Student: A tryptophan sits on a helix at the site I want to bind, on a tetratricopeptide repeat protein from Zoogloea sp.

The target sequence is: LSLSLDNLGQVAWARGALDEAETAYRESLDLRRQLAASGPDLPGAQDDLGYSLILLGLVEALRGELGLLREAETVLGALVRRFPDNPGYRAHWEQSKAALSAANDGPPAAGTSPA

My starting nanobody, numbered sequentially rather than by an antibody scheme, is: QVQLQESGGGLVAAGGSLRLSCAASGNTSSINLMGWYRQAPGKERELVASIFSNGDTNYADSVKGRFTISRDNAKNTVYLAMASLKPEDTAVYYCAAYKMGSYSGGRYVPSLTRYWGQGTQVTVSS

Modelled complex:
Amino acid sequence: LSLSLDNLGQVAWARGALDEAETAYRESLDLRRQLAASGPDLPGAQDDLGYSLILLGLVEALRGELGLLREAETVLGALVRRFPDNPGYRAHWEQSKAALSAANDGPPAAGTSPA
Amino acid sequence: QVQLQESGGGLVAAGGSLRLSCAASGNTSSINLMGWYRQAPGKERELVASIFSNGDTNYADSVKGRFTISRDNAKNTVYLAMASLKPEDTAVYYCAAYKMGSYSGGRYVPSLTRYWGQGTQVTVSS
Repeated sequence: LSLSLDNLGQVAWARGALDEAETAYRESLDLRRQLAASGPDLPGAQDDLGYSLILLGLVEALRGELGLLREAETVLGALVRRFPDNPGYRAHWEQSKAALSAANDGPPAAGTSPA
Repeated sequence: QVQLQESGGGLVAAGGSLRLSCAASGNTSSINLMGWYRQAPGKERELVASIFSNGDTNYADSVKGRFTISRDNAKNTVYLAMASLKPEDTAVYYCAAYKMGSYSGGRYVPSLTRYWGQGTQVTVSS
């Protein structure tokens, strides 16, 4: 169910339908939080939670809210510290950091853009 | 590699109107969202208006009914028509454009890449 909701949200996100994306991603996040709470030592549940936080967090970042992306970075960072050789966990963690960096960038100083 | 070219700022009396435009050039094929932010001296930057390629718009409460955003998708250009201007609208206005995904290994991956214009000053005198 959560994967179907993520796919629905992704289609909406790609079309720019933010309200639809938010609805699907929030429902998926709620499910992932329940699963993580019922199995707190399961790294797969933490990884799924972190990814769901990224998805909804992107929608909220466009609205100026960074809390979910920061939570994603925290959850996934802890997971990478526990399992440093897992490339999937690291990929999601890097994704969370890239999203935070993009959301935090302000306009460049006058006459200069980072290359 | 996207460049944003803003125009239309300036000095205007309270109650007056201005129209800003912002043209995106370069690799524009995956730009989904364009919009305007503003920053007054000593204030945080705030979203003013945004528009998606499908036409959906968002406005800050402080500008609803006075400002109108529109987009020409063929030209990757966004316009902000500002009417009934007030001194509190005085700010540097920044165009922003977003790529909201990329392909990796043939899969679409939601992401965010943001590009900024250099800013244009709008000054509203009382």

How do they meet?

Tutor: Every structure and binding outcome here is computed, not measured. The binder's CDR3 covers target Gln10, Trp13 and nearby leucines, using Tyr98, Met100, Tyr108, Pro110 and Leu112. In CDR2, Phe52 rests against target Gly16 and Leu18, while the framework meets the target loop around Pro107.

Student: How does N32E alter the way the binder recognises the target?

Tutor: Predicted recognition is essentially unchanged, so the starting design remains the current lead. Asn32 in CDR1 hydrogen-bonds to the backbone of target Ala14, whereas glutamate only grazes it. That bond seems dispensable here.

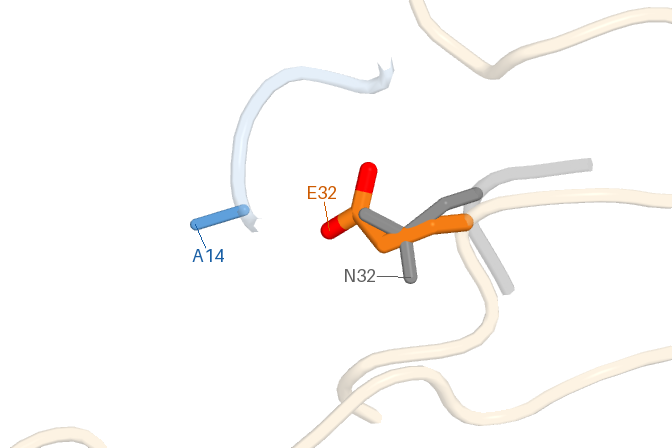
N32E beside target Ala14, with the old side chain gray, the new one orange and target residues blue. These views use one predicted model apiece and draw its polar contacts as dashes; a bond that most other predictions lack is treated as absent in the text.

Student: I only have budget for candidates that improve binding. Does P110I/L112V qualify?

Tutor: It doesn't; predicted binding falls sharply. In CDR3, Pro110 lies against target Gln10, Trp13 and Leu55, and Leu112 against target Leu58 and Leu62. With both replaced, no reliable bound arrangement emerges. Side chains that branch close to the backbone may fit this loop poorly, but neither change can be blamed individually.

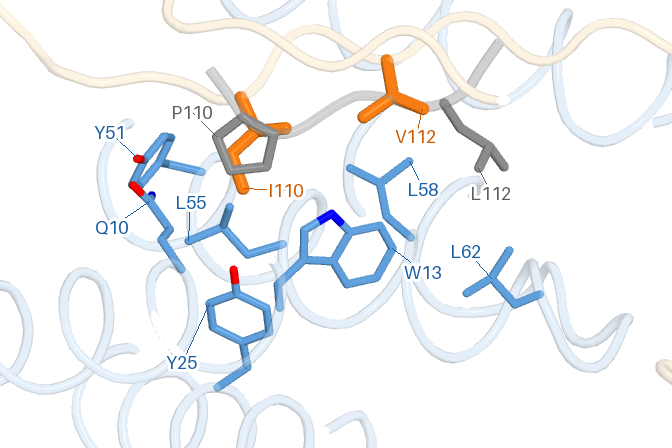
P110I/L112V with target residues including Trp13, Leu55 and Leu62.

Student: Is N54S/P110A a stronger or weaker binder than the current lead?

Tutor: Neither; it is predicted to be about on par, and the lead stays. Binder position 54 only skims target Gly16 either way. Ala110 still touches target Gln10 and Trp13, loses Leu55, and hydrogen-bonds to Gln10 through its backbone. A small residue can apparently stand in for proline.

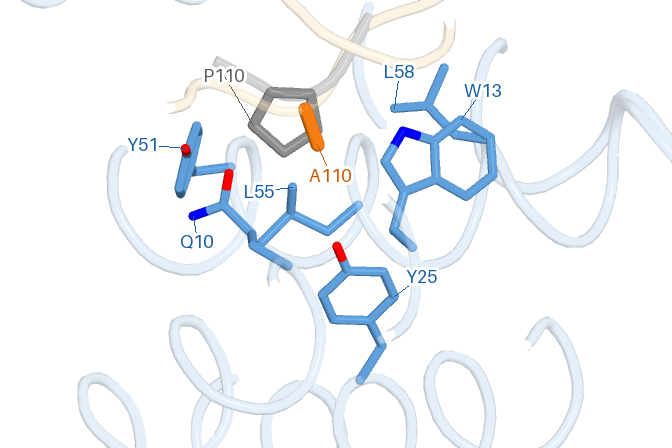
P110A with target residues including Gln10, Trp13 and Leu55.

Student: Should S29D/L33G go into the affinity-maturation round?

Tutor: Yes; it is predicted to boost binding greatly and becomes the current lead. In CDR1, position 29 has no lasting target contact before or after, and Gly33 gives up the leucine's contact with target Leu62. Binder Ser111 gains a backbone hydrogen bond to target Trp13, while binder Pro110 leaves that ring. Removing the leucine may let CDR3 settle differently, but the contacts don't clearly explain the gain, and the credit belongs to the pair.

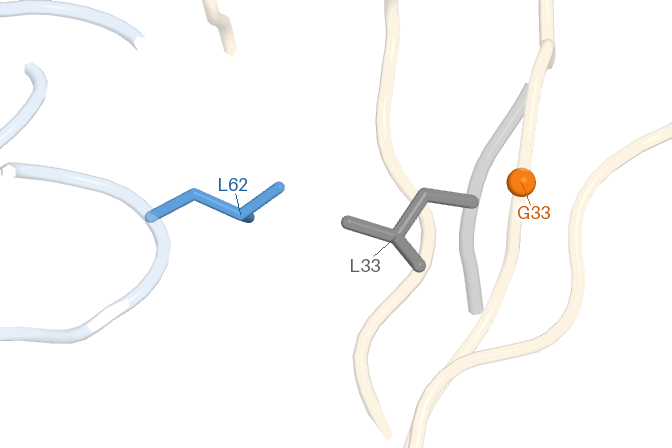
L33G beside target Leu62.

Student: How would you characterise the impact of F52L/D56E on the bound state?

Tutor: The modelled bound state is destabilised, so the pair is dropped. In CDR2, Leu52 keeps the phenylalanine's contacts with target Leu18 and Leu62 but loses Gly16. Glu56 forms a salt bridge with target Arg63, where aspartate only brushes Gly16 and Ala17. However, the binder shifts, and its Tyr37 and Leu47 lose their hold on target Leu62 and Arg63. Those losses may outweigh the new bridge.

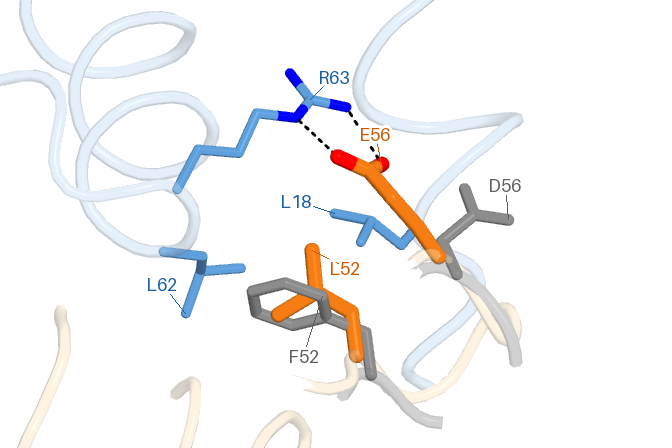
F52L/D56E near target Leu18, Leu62 and Arg63, with the old binder laid onto the new pose.

Student: Does Y108P leave affinity intact?

Tutor: No, predicted affinity drops, so tyrosine stays. Binder Tyr108 covers target Gln10, Trp13 and Ala14. Proline trades that packing for backbone hydrogen bonds to target Gln10 and Tyr51. Neighbouring Arg107 gains contacts, including a salt bridge to target Asp47, but these apparently cannot replace a broad aromatic face.

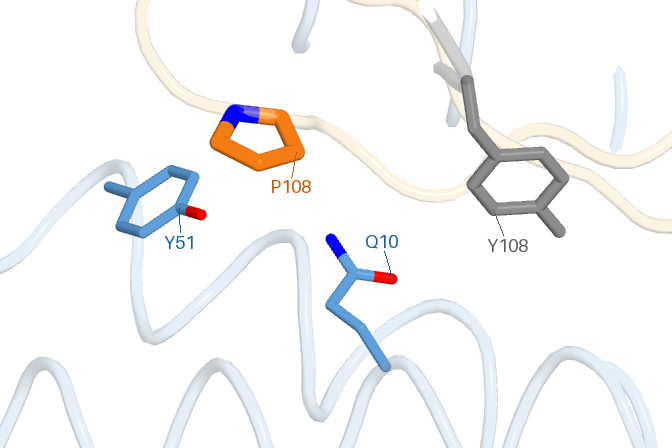
Y108P near target Gln10 and Tyr51, with the old binder laid onto the new pose.

Student: What does P110L do to recognition?

Tutor: Predicted recognition worsens, and proline is kept. Binder Pro110 touches target Gln10 and Leu55, and its backbone hydrogen-bonds to target Gln95. Leucine instead reaches target Trp13, Tyr25, Leu55 and Leu58, while binder Tyr108 loses Trp13. Despite the hydrophobic surroundings, the extra bulk may disturb how the loop sits.

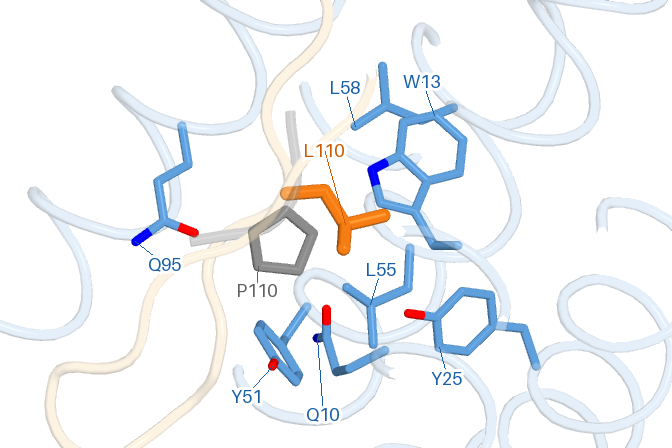
P110L among target residues including Trp13, Tyr25, Leu55 and Leu58.

Student: Does Y108K/L112F earn a place in my budget?

Tutor: It doesn't; computed binding goes down steeply. Lys108 exchanges the tyrosine's packing for backbone hydrogen bonds to target Gln10 and Tyr51. Phe112 retains the leucine's contacts with target Trp13 and Leu62 and adds Ala102. The binder repositions, making new CDR2 contacts. Losing the ring at 108 plausibly contributes, though the two effects can't be separated.

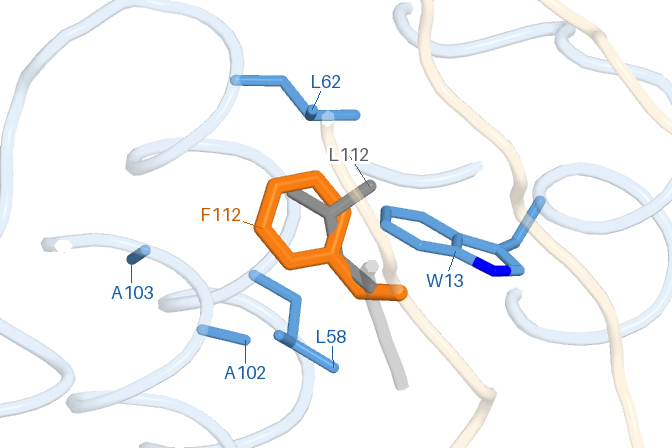
L112F with target residues including Trp13, Leu62 and Ala102.

Student: Is F52Y stronger or weaker than the current lead?

Tutor: Weaker, by prediction, so it is set aside. Both rings touch target Gly16, Leu18 and Leu62, so the contacts don't explain the difference. Perhaps the added hydroxyl is costly to bury beside leucines.

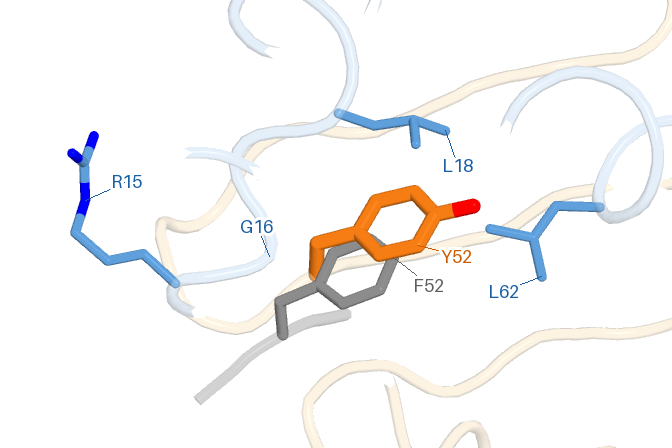
F52Y beside target Arg15, Gly16, Leu18 and Leu62.

Student: Should N58D go forward into maturation?

Tutor: Yes; expected binding rises substantially, and this candidate becomes the current lead. Asn58 in CDR2 hardly reaches target Asp19 and Arg63. Aspartate forms a salt bridge with that arginine and rests against target Leu18. Binder Asn54 and Asp56 also gain hydrogen bonds to the backbone of target Gly16 and Leu18, respectively. The charge pair seems to anchor CDR2, although binder Phe52 loses target Gly16 and binder Tyr108 loses target Trp13.

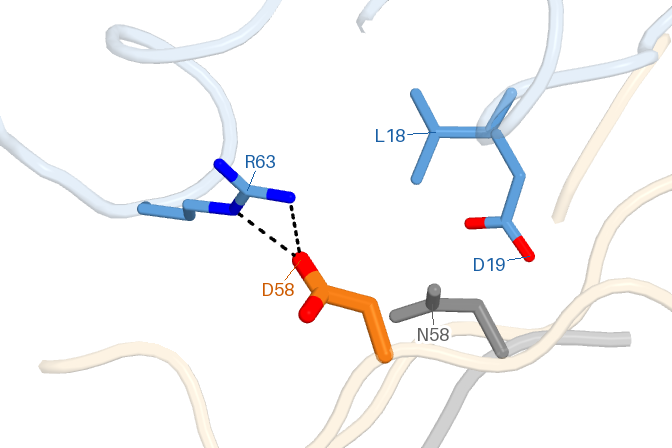
N58D with target Leu18, Asp19 and Arg63.

Student: How does Y108W affect the bound state?

Tutor: Its predicted stability is about the same, so the lead keeps tyrosine. Binder Tyr108 now touches target Gln10 and Ala14, whereas tryptophan touches Trp13 and Ala14. Target Trp13 also gains a hydrogen bond with the backbone of binder Met100 but loses binder Leu112. Either aromatic seems to serve.

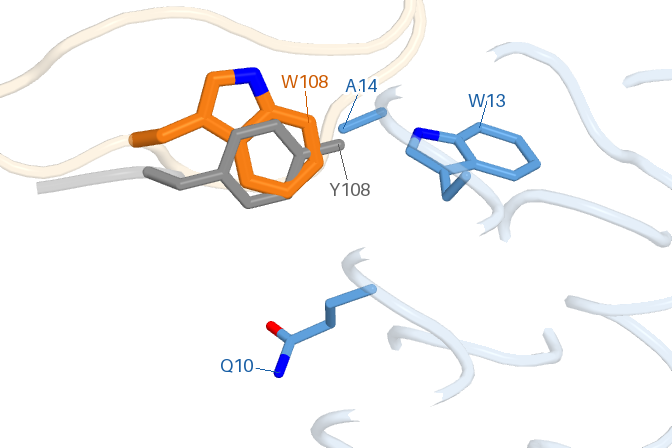
Y108W against target Gln10, Trp13 and Ala14.

Student: Does F52L alone leave affinity intact?

Tutor: No, modelled affinity drops markedly, and phenylalanine stays. Leucine still meets target Leu18 and Leu62 and adds Arg63. Yet binder Asn54 loses its backbone bond to target Gly16, Asp58 comes off target Leu18, and Leu112 comes off target Trp13. The flat ring may set a spacing that these other contacts need.

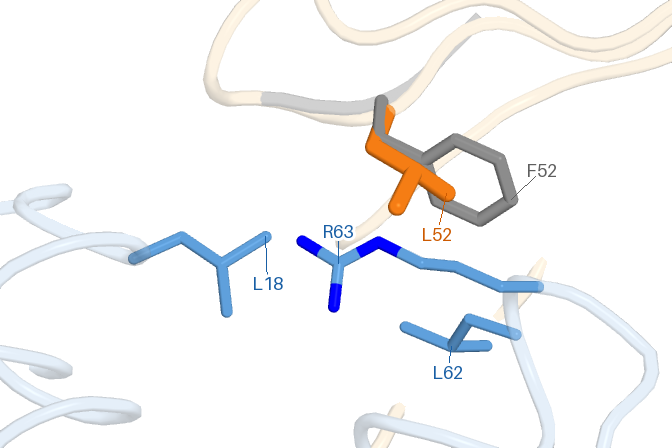
F52L near target Leu18, Leu62 and Arg63, with the old binder laid onto the new pose.

Student: How does P110L/S111D alter recognition?

Tutor: Recognition is predicted to worsen, so neither change is kept. Binder position 110 moves from target Gln10 and Leu55 to Ile54, Leu58 and Gln95. Asp111 loses the serine's backbone hydrogen bond to target Trp13 and finds no stable partner. Since leucine alone is unfavourable in the earlier lead, the aspartate's share is uncertain.

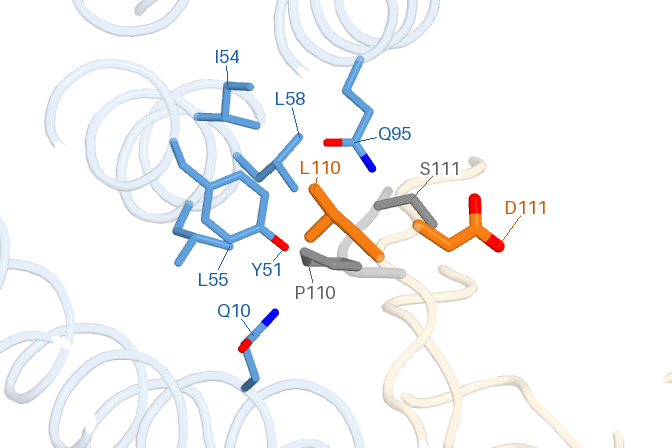
P110L/S111D with target residues including Ile54, Leu58 and Gln95.

Student: Would F52L/Y108L qualify for my budget?

Tutor: No; predicted binding is far lower. Leu52 keeps target Leu18 but swaps Leu62 for Gly16. Leu108 keeps target Gln10, loses Ala14 and makes a backbone hydrogen bond to Tyr51. The binder shifts, and its Asn54 lets go of target Gly16 and Ala17. F52L alone is already very costly, so this says little about Y108L.

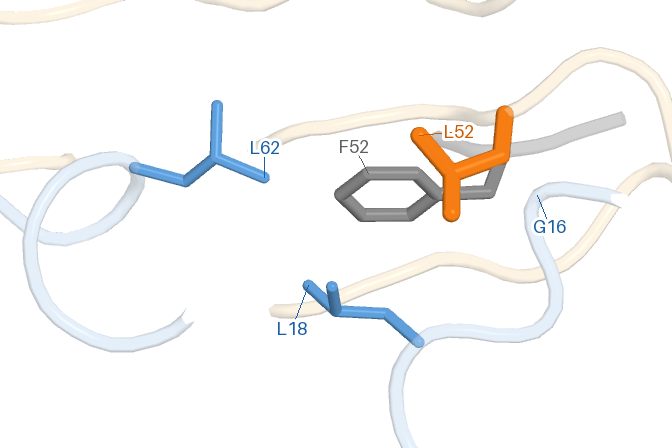
F52L beside target Gly16, Leu18 and Leu62.

Student: Is D58Y a stronger or weaker binder than the current lead?

Tutor: Much weaker in the prediction, so aspartate stays. Tyrosine lies against target Arg63 but forfeits the salt bridge and the Leu18 contact. Binder Asn54 and Asp56 also lose their hydrogen bonds to the target backbone. This supports the idea that negative charge at 58 holds CDR2 in place.

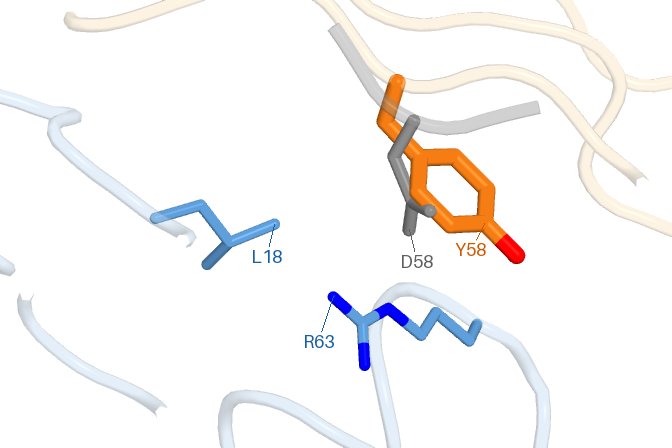
D58Y beside target Leu18 and Arg63.

Student: Which candidate is best overall?

Tutor: S29D/L33G/N58D, which has a confidently modelled interface and is predicted to bind far better than the start.

Its sequence is: QVQLQESGGGLVAAGGSLRLSCAASGNTDSINGMGWYRQAPGKERELVASIFSNGDTDYADSVKGRFTISRDNAKNTVYLAMASLKPEDTAVYYCAAYKMGSYSGGRYVPSLTRYWGQGTQVTVSS

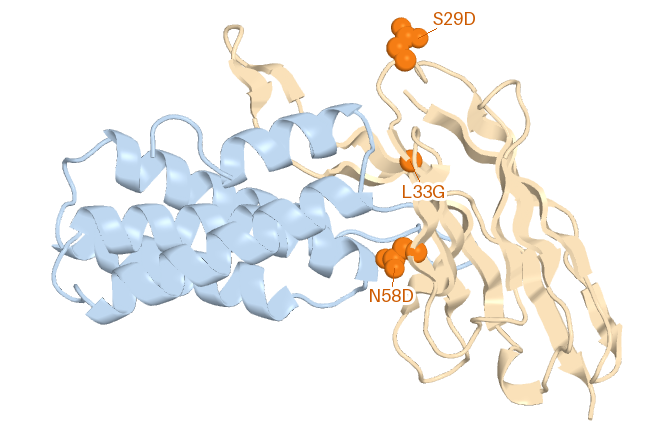
The final complex, with the target pale blue, the binder pale orange and side chains that differ from the start as orange spheres.

Student: So what does this target want from a binder?

Tutor: In CDR2, the predictions favour aspartate at 58, facing target Arg63, and phenylalanine at 52, against target Leu18 and Leu62. These appear to help binder Asn54 and Asp56 bond to the target backbone from Gly16 to Asp19.

In CDR3, they favour an aromatic at 108, tyrosine or tryptophan, and a compact residue at 110, proline or possibly alanine. Binder Met100, Ser111 and Leu112 engage target Trp13, and the framework holds target Pro107, though no candidate isolates those binder positions. In CDR1, Asp29 and Gly33 are favoured together, while position 32 tolerates glutamate.

The predictions argue against leucine or tyrosine at binder position 52, tyrosine at 58, proline at 108 and leucine at 110. Several of these add contacts while others disappear, so judge a change by what happens across the whole interface.